The target is a tail assembly chaperone.

Target sequence: MTTTPRKRVPATAPKPQDHKAKKSAEARQAEADGFVTIEQCGVTLQIPVGGKVPLKAYMAFKNGDEIAGTELLLGPEQWASFLEKDPTVDDFAAIGEKLEELVGN

Starting minibinder sequence: SKAAEYSGTLLALVILILTFKDDPDKLKEIRDEIAQMIVTNEAAVEKEEGKDPVEVAQLENLVDRFERLLSGVKNQIAEVEERMRQ

The two are predicted to dock like this:
């Protein structure tokens, strides 16, 4: 038994290819346009990436102001749409978690 | 609390990866910052162990999250560098 089981799982980490394989044609087109898409509270949010990231949003996150950074990242129209859903603090935190998943898998 | 501070740092690093997704030199700097945060969080776990179990649990969750982020940025660096070779 010492040779089998549990040998740890040497290839357990998800591969970058899994991320690529899971991307839809819509996700690839949005990424080519400088955006990624998440959904939260029934609202579809387009998140700028690369050179489309607003400088002020980047500065706010760097200073630790997550709320201001997210508002700036989404822009006033998307931010207002999200707030209209009366989100909780946990609903807001889920935006960050979804961004984390986009880059951390 | 330290866990709250480090959670904010994690999200800032996520935004940096998104900002510099095609810049391997910047991504390598970000990679090194994430690696340092893992060391920092592990030291904080050790310091708080036996004192504040809620804080320890939060810090251990952060270690896992930073480790996943480290793997993600390493994969992004590899992808960018592969594109540059083509």
């Amino acid at each position: 038994m010492t040779t089998t089981p549990r040998k740890r799982v040497p290839a357990t980490a998800p591969k970058p290819q899994d991320h690529k394989a899971k991307k839809s044609a819509e996700a690839r087109q949005a990424e080519a346009d400088g955006f990624v898409t998440i959904e939260q509270c029934g609202v579809t949010l387009q998140i700028p990436v690369g050179g489309k990231v607003p400088l002020k949003a980047y500065m706010a996150f760097k200073n630790g102001d997550e709320i201001a950074g997210t508002e700036l990242l989404l822009g006033p129209e998307q931010w207002a749409s999200f707030l209209e859903k009366d989100p909780t603090v946990d609903d807001f935190a889920a935006i960050g978690e979804k961004l984390e998943e986009l880059v951390g898998n | 609390s330290k866990a709250a501070e480090y959670s904010g740092t994690l999200l800032a690093l996520v935004i940096l990866i998104l900002t510099f997704k095609d810049d391997p030199d910047k991504l390598k700097e970000i990679r090194d910052e994430i690696a340092q945060m893992i060391v920092t969080n592990e030291a904080a776990v050790e310091k708080e162990e036996g004192k504040d179990p809620v804080e320890v649990a939060q810090l251990e969750n952060l270690v896992d999250r930073f480790e996943r982020l480290l793997s993600g940025v390493k994969n992004q660096i590899a992808e960018v560098e592969e594109r540059m070779r083509q």

All structures here are computed rather than measured, and every verdict on binding is a prediction drawn from the modelled interface.

The first variant carries Gly8Ser, in helix 1 of the binder, and ranks far higher than the starting design. The glycine only grazes target Glu66, and the serine makes similarly faint contact with target Phe61 and Gly64. More changes elsewhere: binder Ile15 now rests against target Tyr58, binder Thr19 meets target Val53, and binder Ser71 forms a hydrogen bond to target Asn105, although binder Leu11 leaves target Gly96. Glycine makes a helix flexible, so replacing it may steady helix 1 and help other side chains settle. This variant becomes the best design so far, and Ser8 is carried forward.

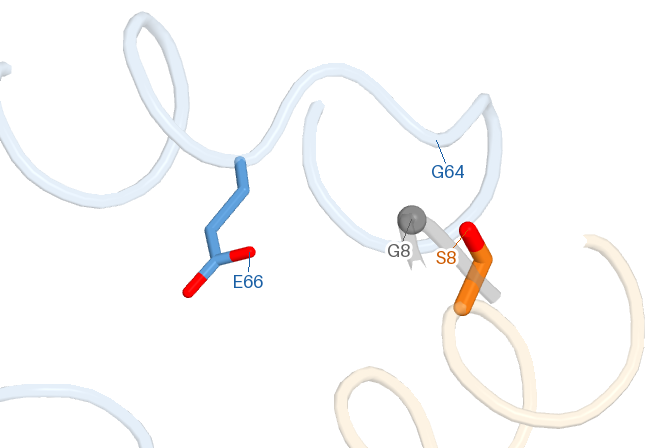
Binder Gly8Ser beside target Gly64 and Glu66, with the old residue in gray, the new side chain in orange and the target residues in blue. The close-ups each come from a single predicted structure, whose polar contacts are dashed; the description keeps to bonds found in a majority of the models.

Ile15Val, further along helix 1, leaves predicted affinity about the same. Both side chains lie against target Tyr58 and Phe61. Valine is one carbon smaller but still branched and nonpolar, which apparently suffices for these aromatic rings. Hydrogen bonds also appear from binder Ser7 to target Glu66, and from binder Ser8 to the backbone of target Phe61 and Gly64, without lifting the rank. Ile15 stays.

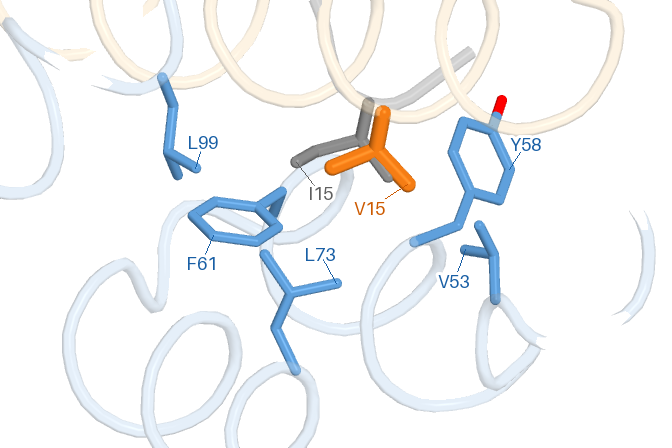
Binder Ile15Val among target Val53, Tyr58, Phe61, Leu73 and Leu99.

In helix 3, Asn75Gly is predicted to be tolerated, with no real gain. The asparagine merely brushes target Asn105, and the glycine has no lasting contact with the target, so there seems to be little to lose. A new contact between binder Lys21 and target Glu31 brings no evident benefit, and the substitution is not kept.

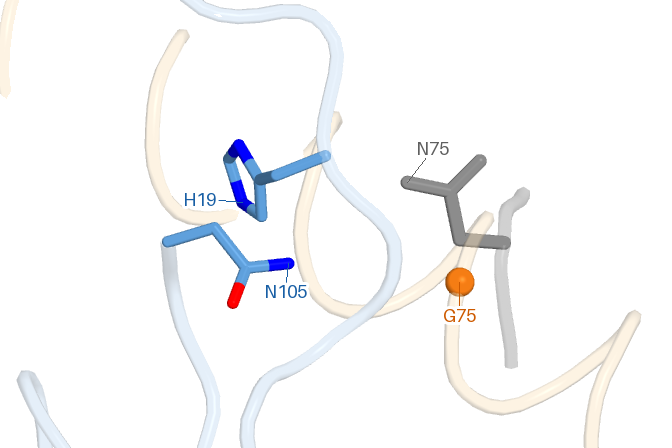
Binder Asn75Gly, shown with target His19 and Asn105.

With Leu69Arg, also in helix 3, the modelled interface deteriorates sharply. The leucine sits against target Val103. The arginine keeps that contact and adds a salt bridge to target Glu100, along with hydrogen bonds to target Asn105 and the backbone of target Gly104. However, the binder shifts, and its Ile15, Thr19 and Lys21 come away from target Tyr58, Val53 and Val49 respectively, even as its Ser8 gains contacts. A plausible reading is that accommodating a long, charged side chain here pulls the binder off nonpolar surface elsewhere. Attractive local bonds have to be weighed against what happens to the whole interface. Leu69 is retained.

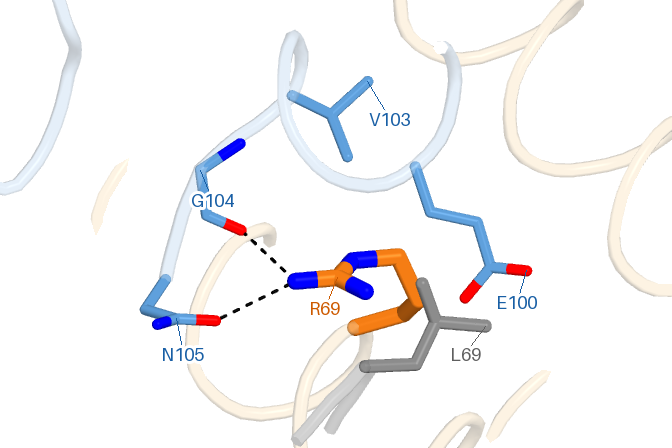
Binder Leu69Arg with target Glu100, Val103, Gly104 and Asn105.

The helix 1 variant Leu10Tyr scores about level with the best design so far. Leucine leans on target Glu100, and the larger tyrosine reaches target Gly96 as well. The binder repositions, bringing its Leu11, Leu16 and Leu18 against target Phe92, Lys62 and Leu99 respectively. In exchange, binder Val14 and Leu18 lose target Val103, and binder Ile15 loses target Tyr58. These gains and losses may simply cancel, and Leu10 remains.

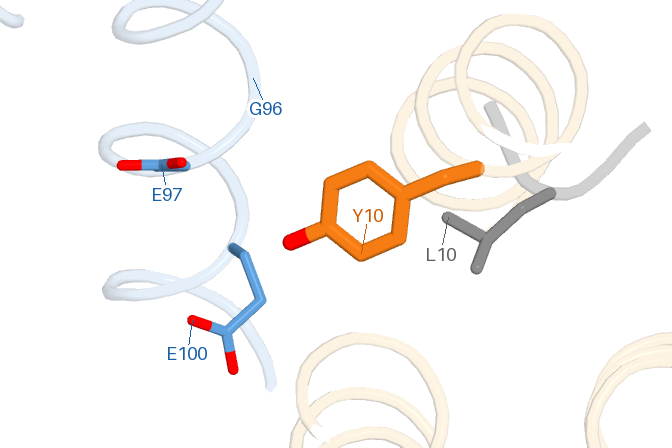
Binder Leu10Tyr next to target Gly96, Glu97 and Glu100.

At the neighbouring position, Leu11Arg makes little difference to the rank. The leucine contacts target Phe61 and Glu66. The arginine gives up the aromatic ring but forms salt bridges with target Glu66 and Glu100, and it both touches target Gly96 and donates a hydrogen bond to its backbone. Because this position lies between nonpolar and acidic parts of the target, charge pairing can probably stand in for hydrophobic packing. The design keeps Leu11.

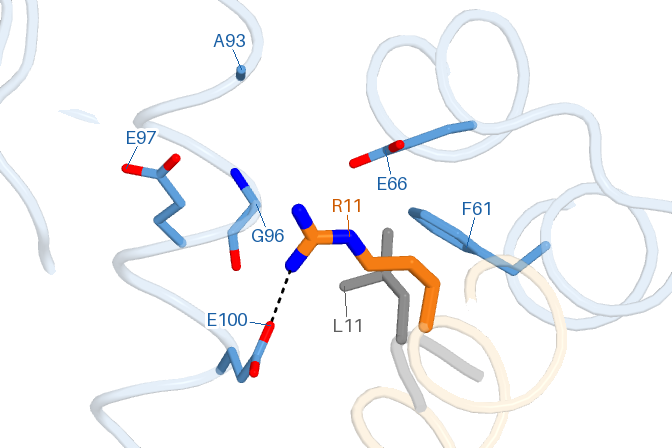
Binder Leu11Arg among target residues including Phe61, Glu66, Gly96 and Glu100.

Ala12Ile, one step further along helix 1, is predicted to be severely damaging. Isoleucine touches the same target residues as alanine, Phe61 and Lys62, but the binder sits differently. Binder Val14 separates from target Val103, binder Thr19 leaves target Val53, and the backbone hydrogen bond between binder Leu18 and target Gly50 is lost. New contacts, including binder Ile15 against target Leu73, do not compensate. The likely explanation is that a methyl group fits this spot, whereas a bulky, branched side chain levers the helix out of position. Ala12 stays.

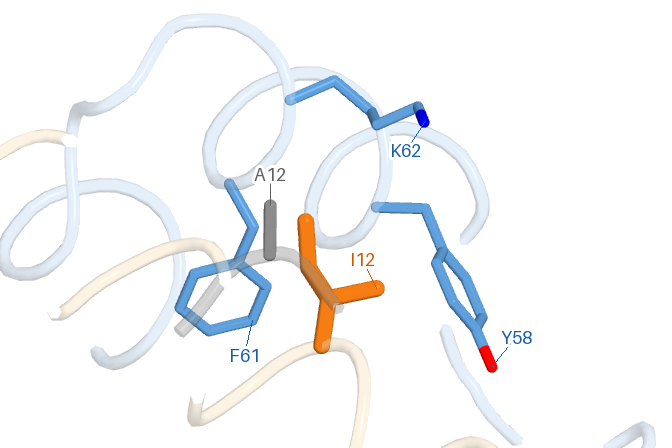
Binder Ala12Ile with target Tyr58, Phe61 and Lys62.

After Ser71Glu in helix 3, predicted affinity is essentially unchanged. The serine lies against target Asn105 and hydrogen bonds to it through both backbone and side chain, while the glutamate keeps only the packing. Those bonds appear to contribute little, perhaps because polar groups at the very end of the target chain can bond to water about as well. Ser71 is left in place.

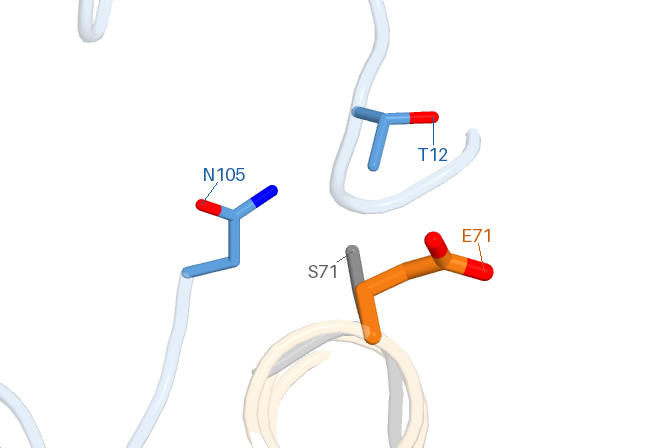
Binder Ser71Glu, shown with target Thr12 and Asn105.

Asp64Trp, earlier in helix 3, ranks alongside the best design so far. The aspartate has no consistent partner on the target, and the tryptophan only skims target Val9, Pro10 and Lys15. A large ring generally helps when it can be buried, and these glancing contacts probably bury little of it. The substitution is not carried forward.

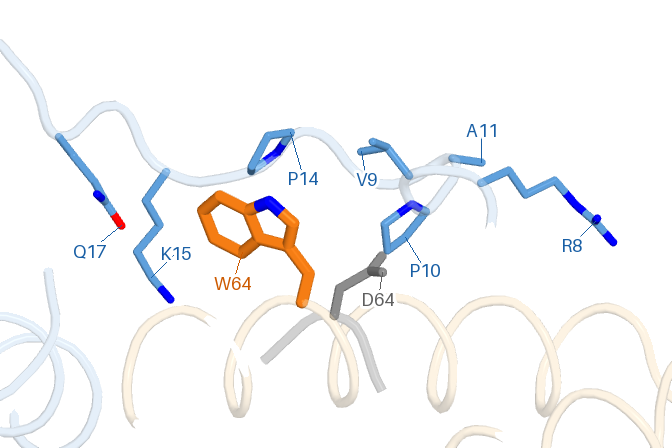
Binder Asp64Trp with target residues including Val9, Pro10 and Lys15.

Back in helix 1, Leu16Ala scores above the best design so far. The leucine presses against target Tyr58, whereas the alanine hardly reaches it. The binder shifts so that its Thr19 and Phe20 both meet that tyrosine, and its Leu11 regains target Gly96, although its Ile15 loses contact with the tyrosine. This suggests that the leucine obstructs a more favorable arrangement of the end of helix 1 around the ring: a residue can touch the target and still be in the way. This variant becomes the best design so far, with Ala16 carried forward alongside Ser8.

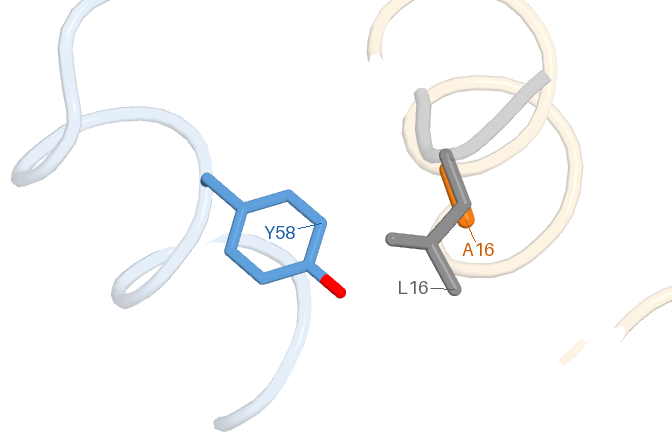
Binder Leu16Ala beside target Tyr58.

On this new background, Arg68Tyr in helix 3 neither improves nor worsens the modelled interface appreciably. The arginine rests on target Asn105, and their backbones share a hydrogen bond. Tyrosine preserves both features and spreads over target Glu100, Glu101 and Gly104, while binder Ser71 gains a hydrogen bond to the backbone of target Asn105. The contacts do not explain why this broader footprint earns nothing. Arg68 is retained.

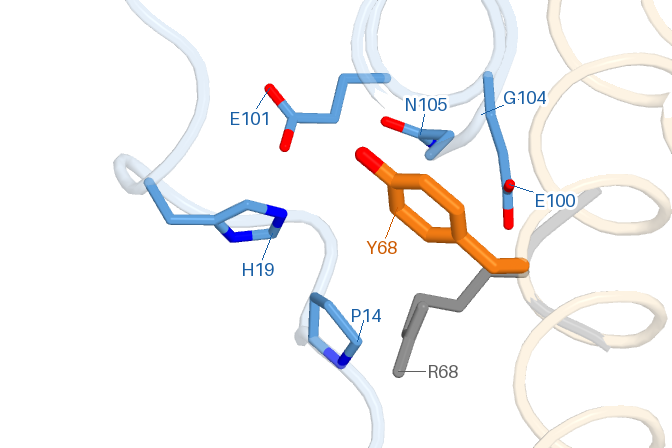
Binder Arg68Tyr, with the old binder laid onto the new pose, near target residues including Glu100, Glu101, Gly104 and Asn105.

Leu69Met, the adjacent residue in that helix, is predicted to be tolerated without advantage. The leucine's firm contact with target Val103 gives way to a light touch of methionine on target Val103 and Gly104. Close packing at this position therefore seems dispensable. Since methionine is also long and flexible, the comparison suggests that the trouble with Leu69Arg comes from its bulky, charged tip and the accompanying shift of the binder. Leu69 stays.

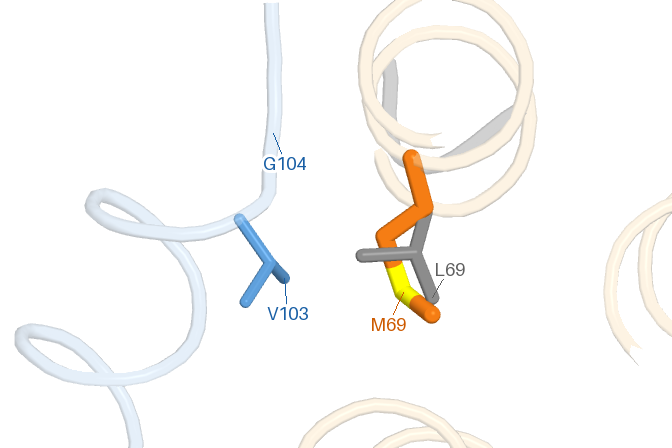
Binder Leu69Met next to target Val103 and Gly104.

Near the beginning of helix 1, Ser7Lys gives about the same predicted affinity. Serine and lysine alike make only marginal contact with target Glu66. A positive charge near a glutamate might be expected to form a salt bridge, but none appears in the model, possibly because the flexible lysine remains in solvent. The design keeps Ser7.

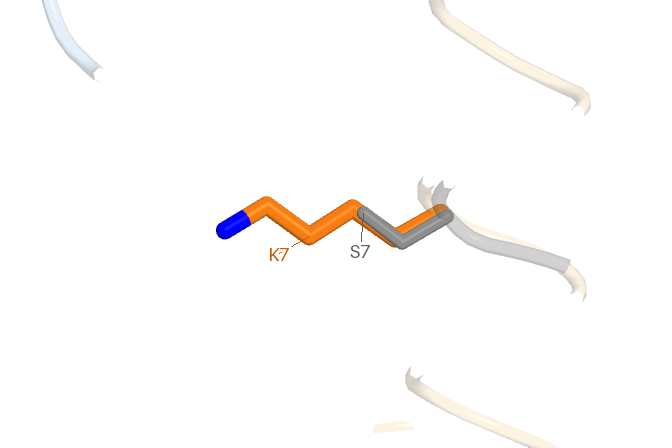
Binder Ser7Lys, with no target residue close enough to be drawn.

Lys21Arg, in the loop after helix 1, scores on a par with the best design so far. The lysine lies across target Val49 and Gly50, and the arginine retains only the valine. Neither forms a salt bridge, so the contact probably relies on the hydrocarbon stretch that both side chains possess. Lys21 remains.

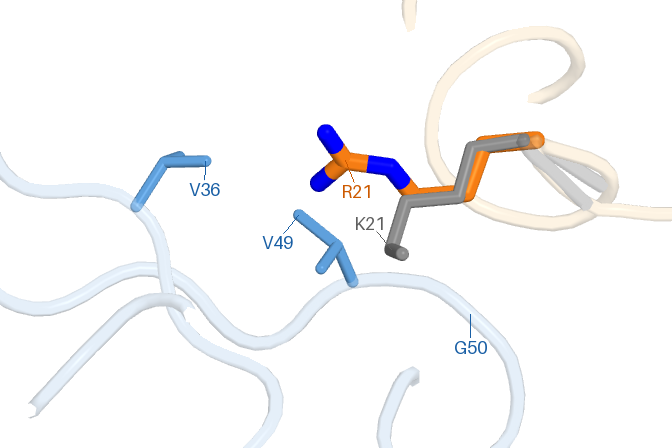
Binder Lys21Arg with target Val36, Val49 and Gly50.

With Leu18Ile in helix 1, the rank holds steady. Either residue nestles among target Val49, Leu99 and Val103 and makes a backbone hydrogen bond to the backbone of target Gly50. Binder Ile15 also recovers its contact with target Tyr58. The two isomers share their size and nonpolar character, and this hydrophobic patch seems indifferent to where the side chain branches. Leu18 is kept.

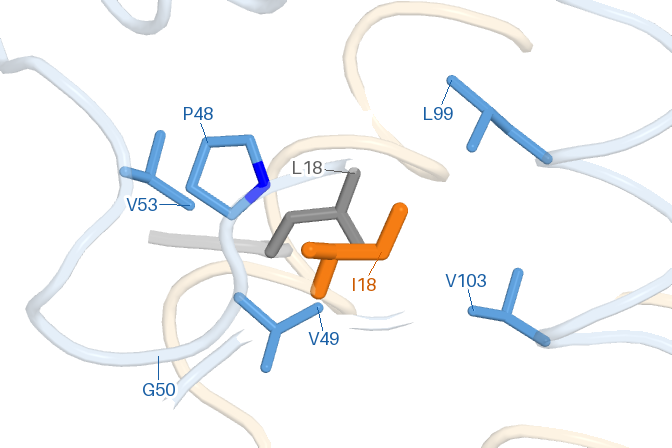
Binder Leu18Ile among target residues including Val49, Gly50, Leu99 and Val103.

Phe20Trp, at the end of helix 1, is predicted to be roughly neutral. The phenylalanine sits against target Tyr58, and the tryptophan does the same while adding a hydrogen bond to it. Either aromatic ring appears able to cover the tyrosine, and the extra bond may do little more than replace one to water. Phe20 stays.

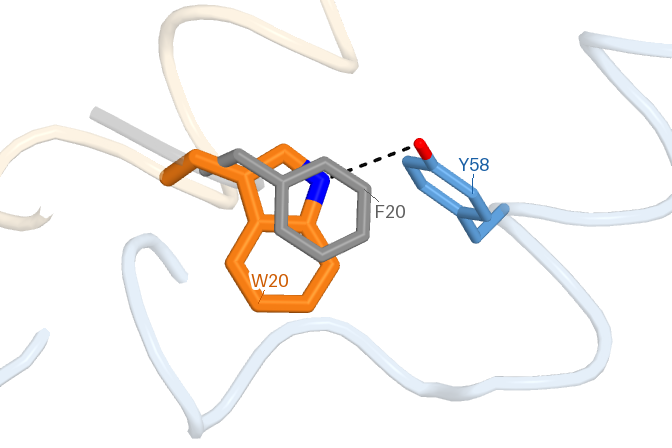
Binder Phe20Trp beside target Tyr58.

Lys21Glu reverses the charge in the binder's loop and ranks about the same as the best design so far. Like arginine, glutamate keeps the lysine's contact with target Val49 and drops the one with target Gly50. With positive and negative side chains faring alike, charge seems unimportant at this position. The substitution is not adopted.

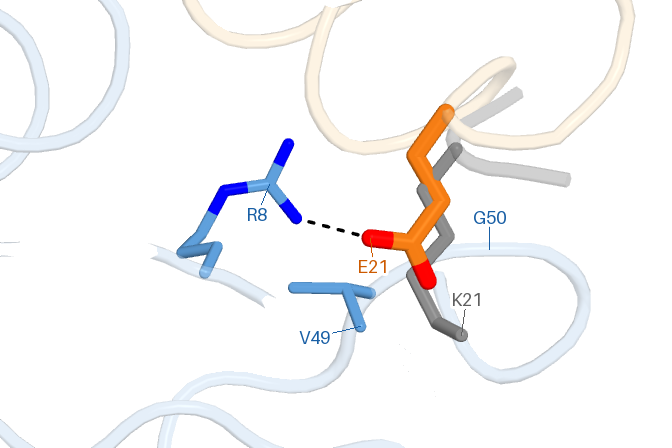
Binder Lys21Glu with target Arg8, Val49 and Gly50.

The best design overall combines Gly8Ser and Leu16Ala. It ranks far higher than the starting design, and its interface is predicted with confidence.

Final sequence: SKAAEYSSTLLALVIAILTFKDDPDKLKEIRDEIAQMIVTNEAAVEKEEGKDPVEVAQLENLVDRFERLLSGVKNQIAEVEERMRQ

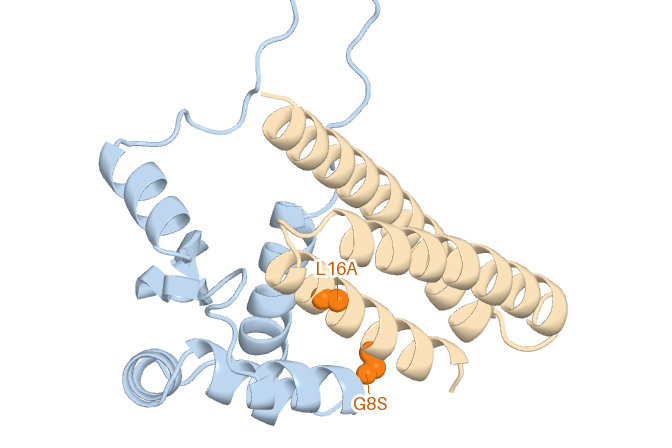
The whole final complex, with the target in pale blue, the binder in pale orange and the side chains changed by Gly8Ser and Leu16Ala as orange spheres.

Against this target, the predictions favor a binder whose first helix presents a largely nonpolar face. Binder Leu11 and Ile15 cover target Phe61, while binder Leu10, Val14, Ile17 and Leu18 line the target helix bearing Leu99, Glu100 and Val103. Binder Leu18 also meets target Val49 and bonds to the backbone of target Gly50. Medium-sized aliphatic side chains suit this face, with some latitude: valine serves at binder position 15, isoleucine at 18, tyrosine at 10, and even arginine at 11, where the target's glutamates are within reach. Target Tyr58 is best accommodated by a small residue at binder position 16, with threonine at 19 and an aromatic ring at 20 supplying the contact.

Helix 3 contributes a salt bridge from binder Arg65 to target Glu100, which no substitution here tests, and a nonpolar residue at binder position 69 beside target Val103. Binder positions 68 and 71 meet target Asn105 and accept quite different side chains. Changes at binder positions 7, 21, 64 and 75 likewise have little predicted effect.

The predictions argue against glycine at binder position 8, a bulky branched residue at 12, leucine at 16 and arginine at 69. Extra hydrogen bonds and salt bridges are no guarantee of higher predicted affinity. What the models appear to favor most is a well-seated helix 1, with small side chains at positions 8, 12 and 16 leaving its larger nonpolar residues room to lie against the target.